# Nanobody mutations against a nuclear transport factor 2 family protein

The target is a nuclear transport factor 2 family protein from Gammaproteobacteria.

Target sequence: MSIESNLNMANQFLARLGSGEAPETIAQMFSADLDWIIPGEAGVLPWVGHQTGRSAIINFLRESSHMIERVGLDVHEVLASDNRAIIFGELASRVVSTGKTIETAYAIVLTIADDQITRFLMLEDSLATAIAARAD

Starting nanobody, numbered sequentially along the chain: EVQLVESGGGLVQAGGSLRLSCAASGFTLSDFWTYWYRQAPGKEREWVAAILRNGSTAYADSVKGRFTISRDNSKNTVYLQMNSLKPEDTAVYYCNVLNLGIRKPPVEYWGQGTQVTVSS

Modelled complex:
Amino acid sequence: MSIESNLNMANQFLARLGSGEAPETIAQMFSADLDWIIPGEAGVLPWVGHQTGRSAIINFLRESSHMIERVGLDVHEVLASDNRAIIFGELASRVVSTGKTIETAYAIVLTIADDQITRFLMLEDSLATAIAARAD
Amino acid sequence: EVQLVESGGGLVQAGGSLRLSCAASGFTLSDFWTYWYRQAPGKEREWVAAILRNGSTAYADSVKGRFTISRDNSKNTVYLQMNSLKPEDTAVYYCNVLNLGIRKPPVEYWGQGTQVTVSS
């Protein structure tokens, strides 16, 4: 795949996240056997951990719409190689159940093959996430 | 005063073209992600196209190859060039801008909409 094509894929994903499209529509950017990874403490939020399949992105979009409020999202840069794209920046999200805020730098690493995202890896401050998700 | 004003809608025959404009005042458009949405009678509002702060563009599948979004920073205006129009493109078209900054309130503005009608 070309660097330009992979940059376009990452920017398409970002635009669709902000678009309000149904999770199932956004999920079509991903392969049927998607490898979904957000490292962190098991059980803190339902999307943290390792999952397989398009259901991972669908469940993330559905669950996050009720469980967090997006306080801020800054995209510093989008980079690409022949088979990957990286979105990095900073975000803040309020956890609805606790009222606490996650503030973290992040990098989303997308592995791309055959015009689909085959692996989604999100790196962020897992301690900040766990602290914000714990009840008082 | 902050305003976001769409224009350029109208009646056009199938196969024709229209260019919509979304002009901003009171803020700088290039600081925002800009979206075009449309809503046909009796249907939910749907996303059409986006232009990100870095100038990258994205399109809904139903319009890809026919519609082009662009931004002219000197005029503080975003355009939607609509070619090869079909009756199913009939809708009110809305411009929306979004800026989410860390440690400051999200900023979102909507225009009032402009009607596009495509006759067969």

All structures and effects on binding described here are computed, not measured.

## CDR2 and CDR1 at the target helix

Step 1 makes the CDR2 mutation Y59I, which falls far behind the starting design in the prediction. Y59 hydrogen-bonds through its backbone to target Q12, whereas the variant has no reliable placement on the target. Isoleucine has the same backbone groups, so the aromatic ring may matter indirectly, by supporting this stretch of the nanobody.

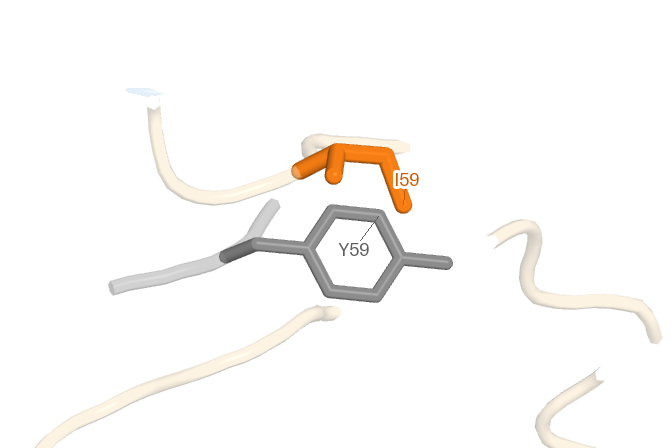
Y59I, with no target residue near enough to draw; close-ups show the old side chain in gray, the new one in orange and target residues in blue. Dashes in these pictures mark polar contacts in a single prediction; some don't hold up in repeat predictions, and the text doesn't count them.

In step 2, T57Y, also in CDR2, is predicted to weaken binding. Neither threonine nor tyrosine makes a lasting contact with the target, so the contacts leave the loss unexplained. The starting design remains the incumbent, the best design so far.

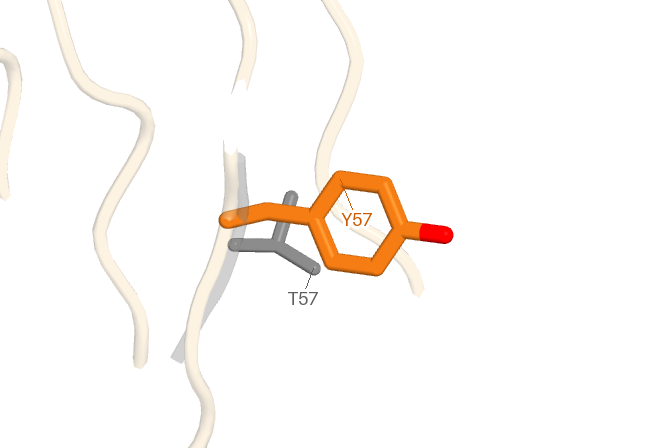
T57Y, with no target residue close enough to show.

Step 3 tries Y35F in CDR1, and the variant comes out far behind in the prediction. Y35 lies against target A15, G18 and S19 and hydrogen-bonds to the backbone of A15. Phenylalanine lacks the hydroxyl for that bond, and the modelled complex becomes uncertain, suggesting that the bond helps seat the ring on the helix.

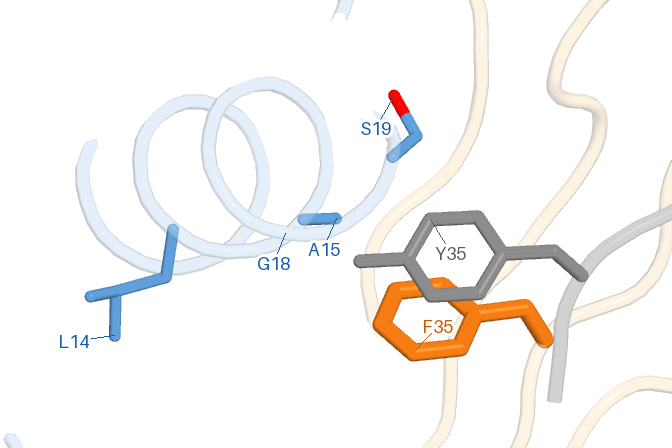
Y35F beside target L14, A15, G18 and S19.

Predicted binding weakens with A50G, the CDR2 mutation of step 4. The alanine methyl grazes target A15, while glycine has no persistent contact, although nanobody W33 gains one with target G18. Removing the methyl may leave a small gap or loosen the backbone.

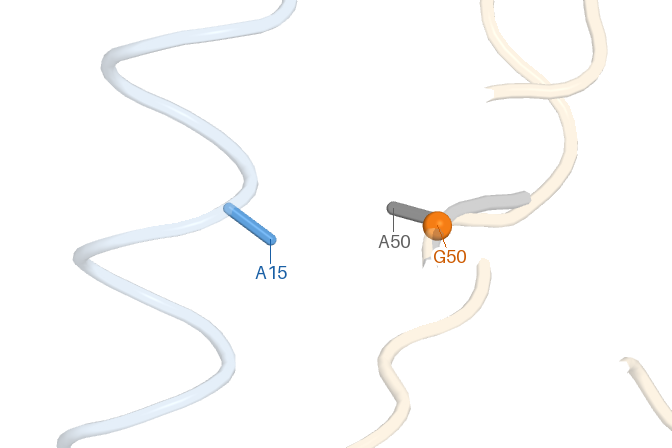
A50G beside target A15.

Step 5, L52N in CDR2, is predicted to weaken binding greatly. Leucine rests against target N11, L14 and A15, a largely nonpolar patch on the helix, and with asparagine no dependable binding arrangement emerges. A polar amide is probably a poor substitute for the hydrocarbon that covers this patch.

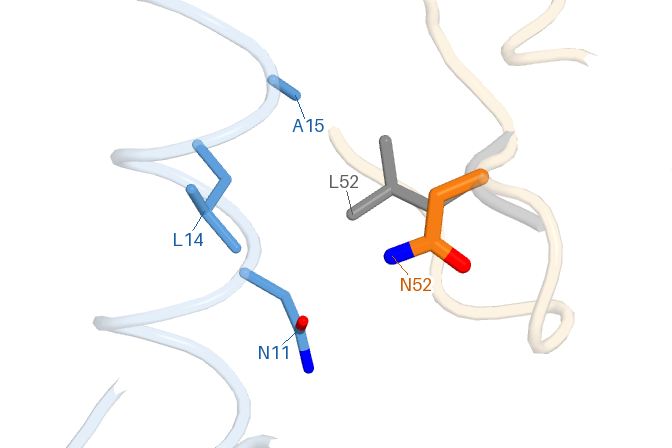
L52N, laid onto the earlier design's pose, with target N11, L14 and A15.

## CDR3, the target strands and CDR2 position 52

In step 6, the CDR3 mutation R103G comes out ahead in the prediction. The nanobody's arginine forms a salt bridge with the target's E103, and glycine keeps no regular contact. Elsewhere, nanobody W33 gains contact with target L73, while L52 loses target N11. The salt bridge is evidently dispensable in the model, and glycine may let the loop settle more comfortably. R103G is carried forward in the new incumbent.

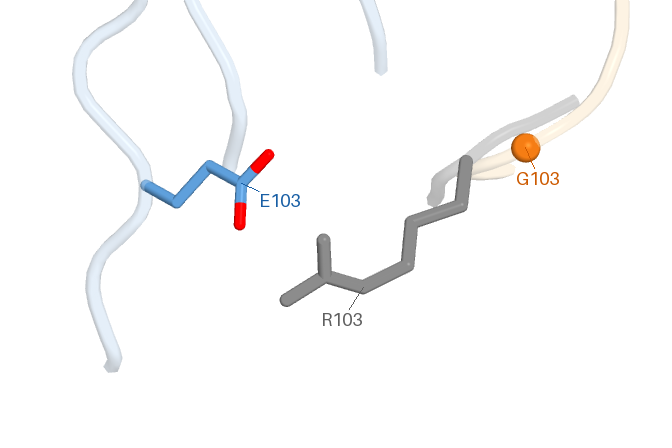
Nanobody R103G beside target E103.

Step 7 introduces L52F in CDR2, which trails the incumbent by a wide margin in the prediction. Leucine here contacts target L14 and A15, but the phenylalanine variant cannot be positioned with confidence. Nonpolar character alone seems insufficient, and the shape of the side chain probably matters too.

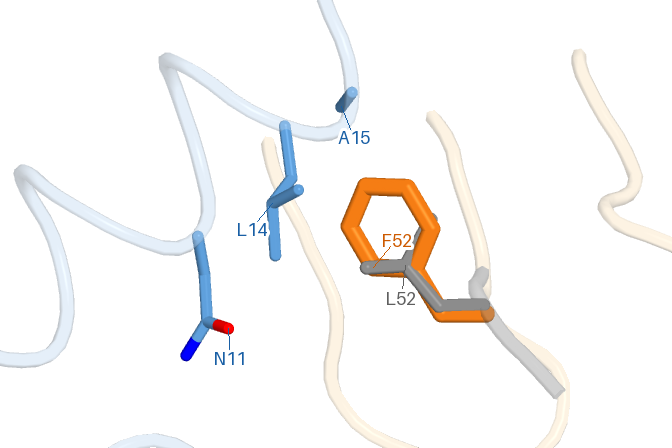
L52F, superimposed on the earlier design's pose, with target N11, L14 and A15.

L100I, in CDR3, leaves predicted binding about level in step 8. Leucine touches target R70 and forms a backbone-to-backbone hydrogen bond with target L73. Isoleucine loses the R70 contact but keeps the bond, which suggests that the main-chain pairing matters more than the choice between these isomers. The incumbent retains leucine.

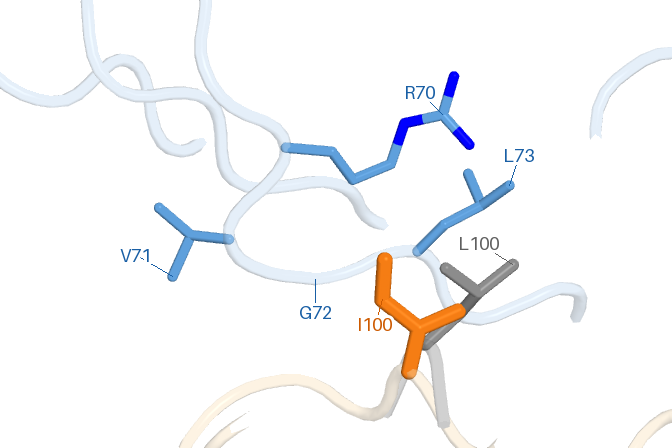
L100I beside target R70, V71, G72 and L73.

Step 9 makes the adjacent mutation G101R, which is predicted to strengthen binding. Glycine only brushes target V71, G72 and D74, and arginine likewise brushes G72 and D74, with no salt bridge to the aspartate. Nanobody Y37 gains a hydrogen bond to the backbone of target G18 and L52 regains target N11, while Y35 stops resting against target A15. The benefit may be indirect, since replacing glycine restricts a loop's flexibility. The incumbent now carries G101R and R103G.

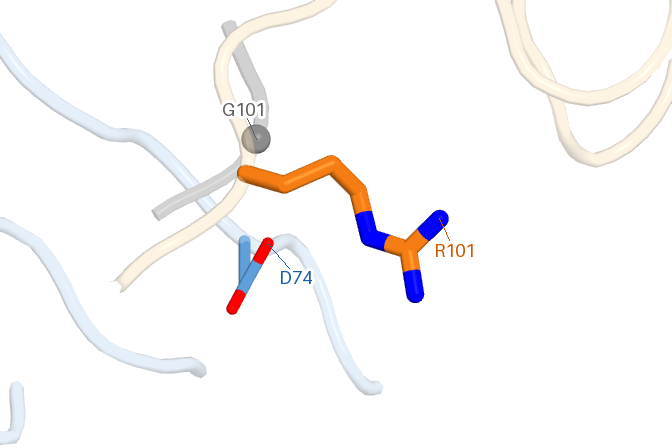
G101R beside target D74.

## CDR2 positions 57 and 58 and CDR3 position 101

In step 10, T57I lands far behind the incumbent in the prediction. Threonine has no sustained target contact, and isoleucine makes only a glancing one with target N11. The hydrogen bond from nanobody Y37 to target G18 disappears. This may reflect a shift in how the nanobody sits, though the local contacts do not explain so large a loss.

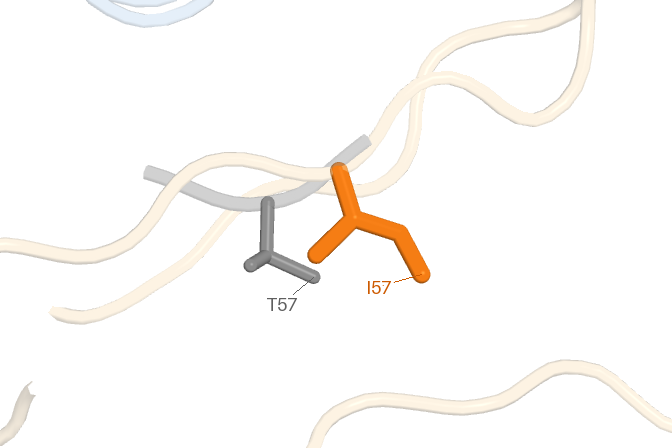
T57I, with no target residue within drawing range.

A large loss of predicted binding follows A58I in step 11. Alanine sits against target Q12, and the isoleucine variant has no trustworthy modelled fit. CDR2 probably approaches the helix too closely here to accommodate a larger side chain.

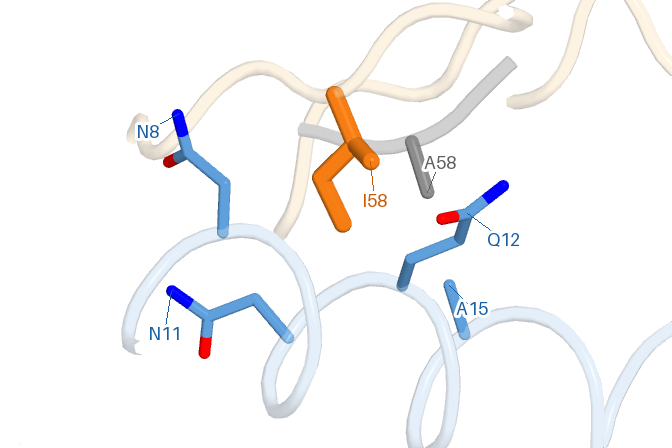
A58I beside target N8, N11, Q12 and A15.

Step 12, R101T, comes out ahead in the prediction. Arginine skims target G72 and D74, whereas threonine skims only D74. Nanobody Y35 recovers its contact with target A15, and L100 gains side-by-side packing with target L73. Positive charge is therefore unnecessary in the model, and a compact, β-branched residue may better support the loop alongside the target strand. T101 joins G103 in the incumbent.

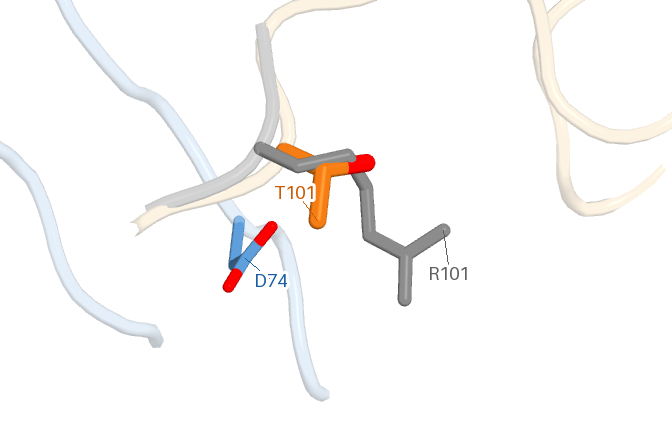
R101T beside target D74.

## The helix contacts and CDR3 position 106

Step 13 applies L52F to this incumbent and is predicted to weaken binding sharply. Phenylalanine reaches the same target residues as leucine, N11, L14 and A15, but its neighbours rearrange. Nanobody S56 loses both its hydrogen bond and its packing with target N11, which A58 now touches. Nanobody W47 gives up target E21 for Q12 and A15. The bulkier ring appears to shift the nanobody on the helix, and the added contacts do not compensate.

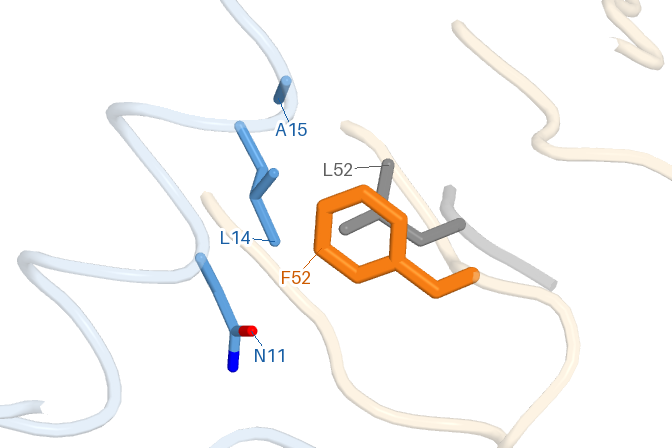
L52F beside target N11, L14 and A15.

T57I, repeated on the current incumbent in step 14, comes out behind in the prediction. Isoleucine lightly touches target N8 and N11, where threonine has no stable contact. The cause remains unclear, though the losses with both tyrosine and isoleucine suggest that a small polar residue suits the local structure of CDR2.

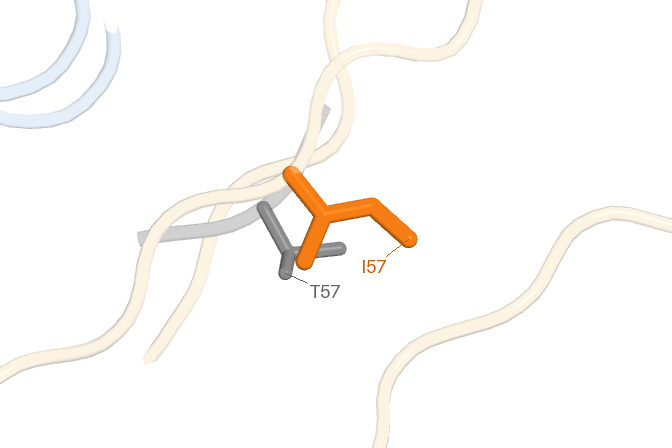
T57I, with no target residue near enough to appear.

Step 15 returns to Y35F, which is predicted to weaken binding. The ring still lies against target A15, G18 and S19, and nanobody W47 gains contact with A15, but the hydrogen bond to the A15 backbone is gone. Because the ring contacts survive, this comparison points more directly than step 3 to the value of the hydroxyl.

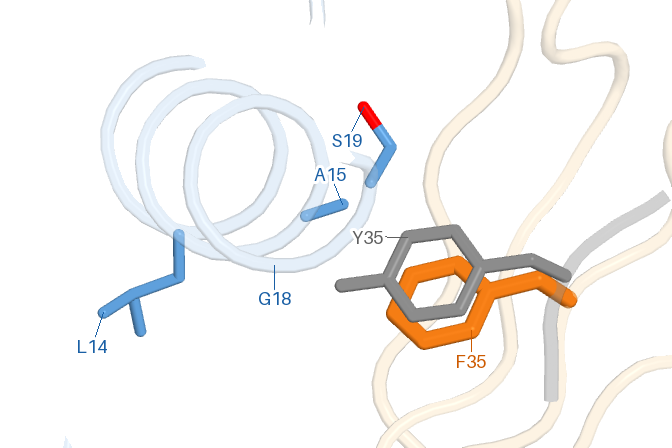
Y35F with target L14, A15, G18 and S19.

In step 16, the prediction puts the CDR3 mutation P106Y behind the incumbent. Proline nestles against target V71, which tyrosine hardly reaches, and nanobody L100 loses contact with target G72. Proline plausibly supplies both a compact nonpolar surface and a backbone constraint that holds the loop against the strand.

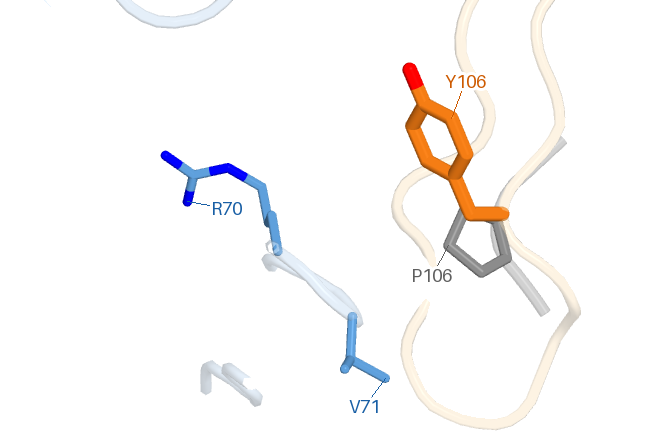
P106Y beside target R70 and V71.

Step 17 tests A58L, which is predicted to weaken binding substantially. Alanine fits against target Q12, while the leucine variant yields no credible arrangement of the complex. Leucine and isoleucine branch differently yet fare alike, so size is the likely problem.

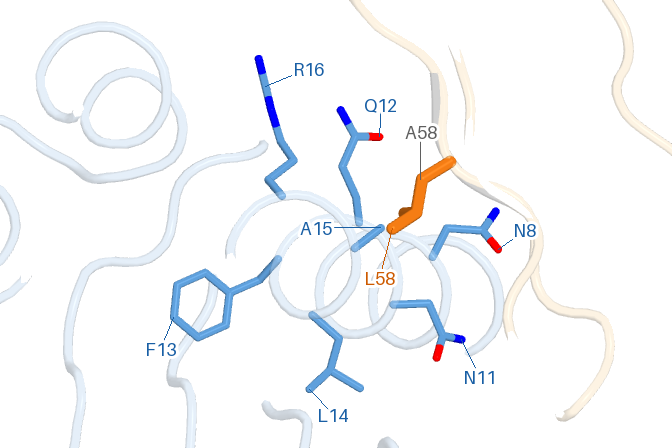
A58L, laid onto the earlier design's pose, with target N8, N11, Q12, F13, L14, A15 and R16.

## The resulting design

The best design overall is the incumbent from step 12, which differs from the start by G101T and R103G. It comes out far ahead of the starting nanobody in the prediction, and its interface is modelled with confidence.

Final nanobody: EVQLVESGGGLVQAGGSLRLSCAASGFTLSDFWTYWYRQAPGKEREWVAAILRNGSTAYADSVKGRFTISRDNSKNTVYLQMNSLKPEDTAVYYCNVLNLTIGKPPVEYWGQGTQVTVSS

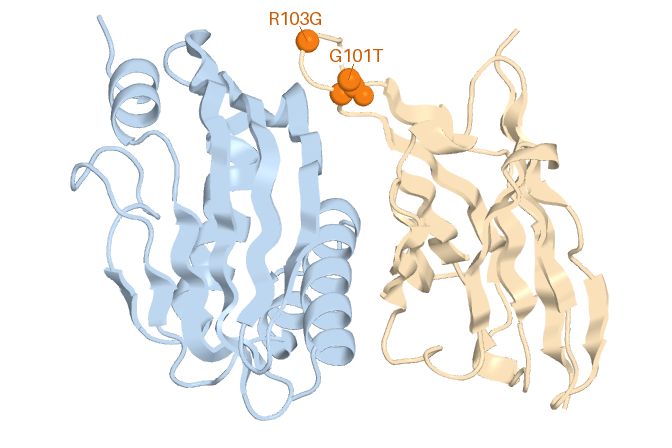
The whole final complex, with the target in pale blue, the nanobody in pale orange and side chains that differ from the start as orange spheres.

## What the target wants from a binder

At the target helix, the predictions favor a close fit with well-placed hydrogen bonds. Nanobody position 35 needs tyrosine, whose hydroxyl reaches the backbone of target A15. Position 52 suits leucine, covering target N11, L14 and A15, and position 58 suits a side chain as small as alanine against target Q12. Three further nanobody residues contribute contacts but are not mutated here: Y37 hydrogen-bonds to the backbone of target G18 and S19, S56 hydrogen-bonds to target N11, and W47 lies against target R16, S19 and E21.

At the target strands, the predictions favor backbone pairing and nonpolar contact. Nanobody position 100, as leucine or isoleucine, pairs with target L73, which W33 also touches. Nanobody I102 covers target G72, D74, E90 and L91, and P106 meets target V71. Threonine at 101 and glycine at 103 are preferred to arginine despite the nearby acidic residues, probably through their effect on the loop.

The predictions argue against removing the Y35 hydroxyl, enlarging A58, placing asparagine or phenylalanine at 52, or replacing P106 with tyrosine. They also favor keeping A50, T57 and Y59, whose side chains make little direct contact with the target but whose tested replacements all weaken predicted binding.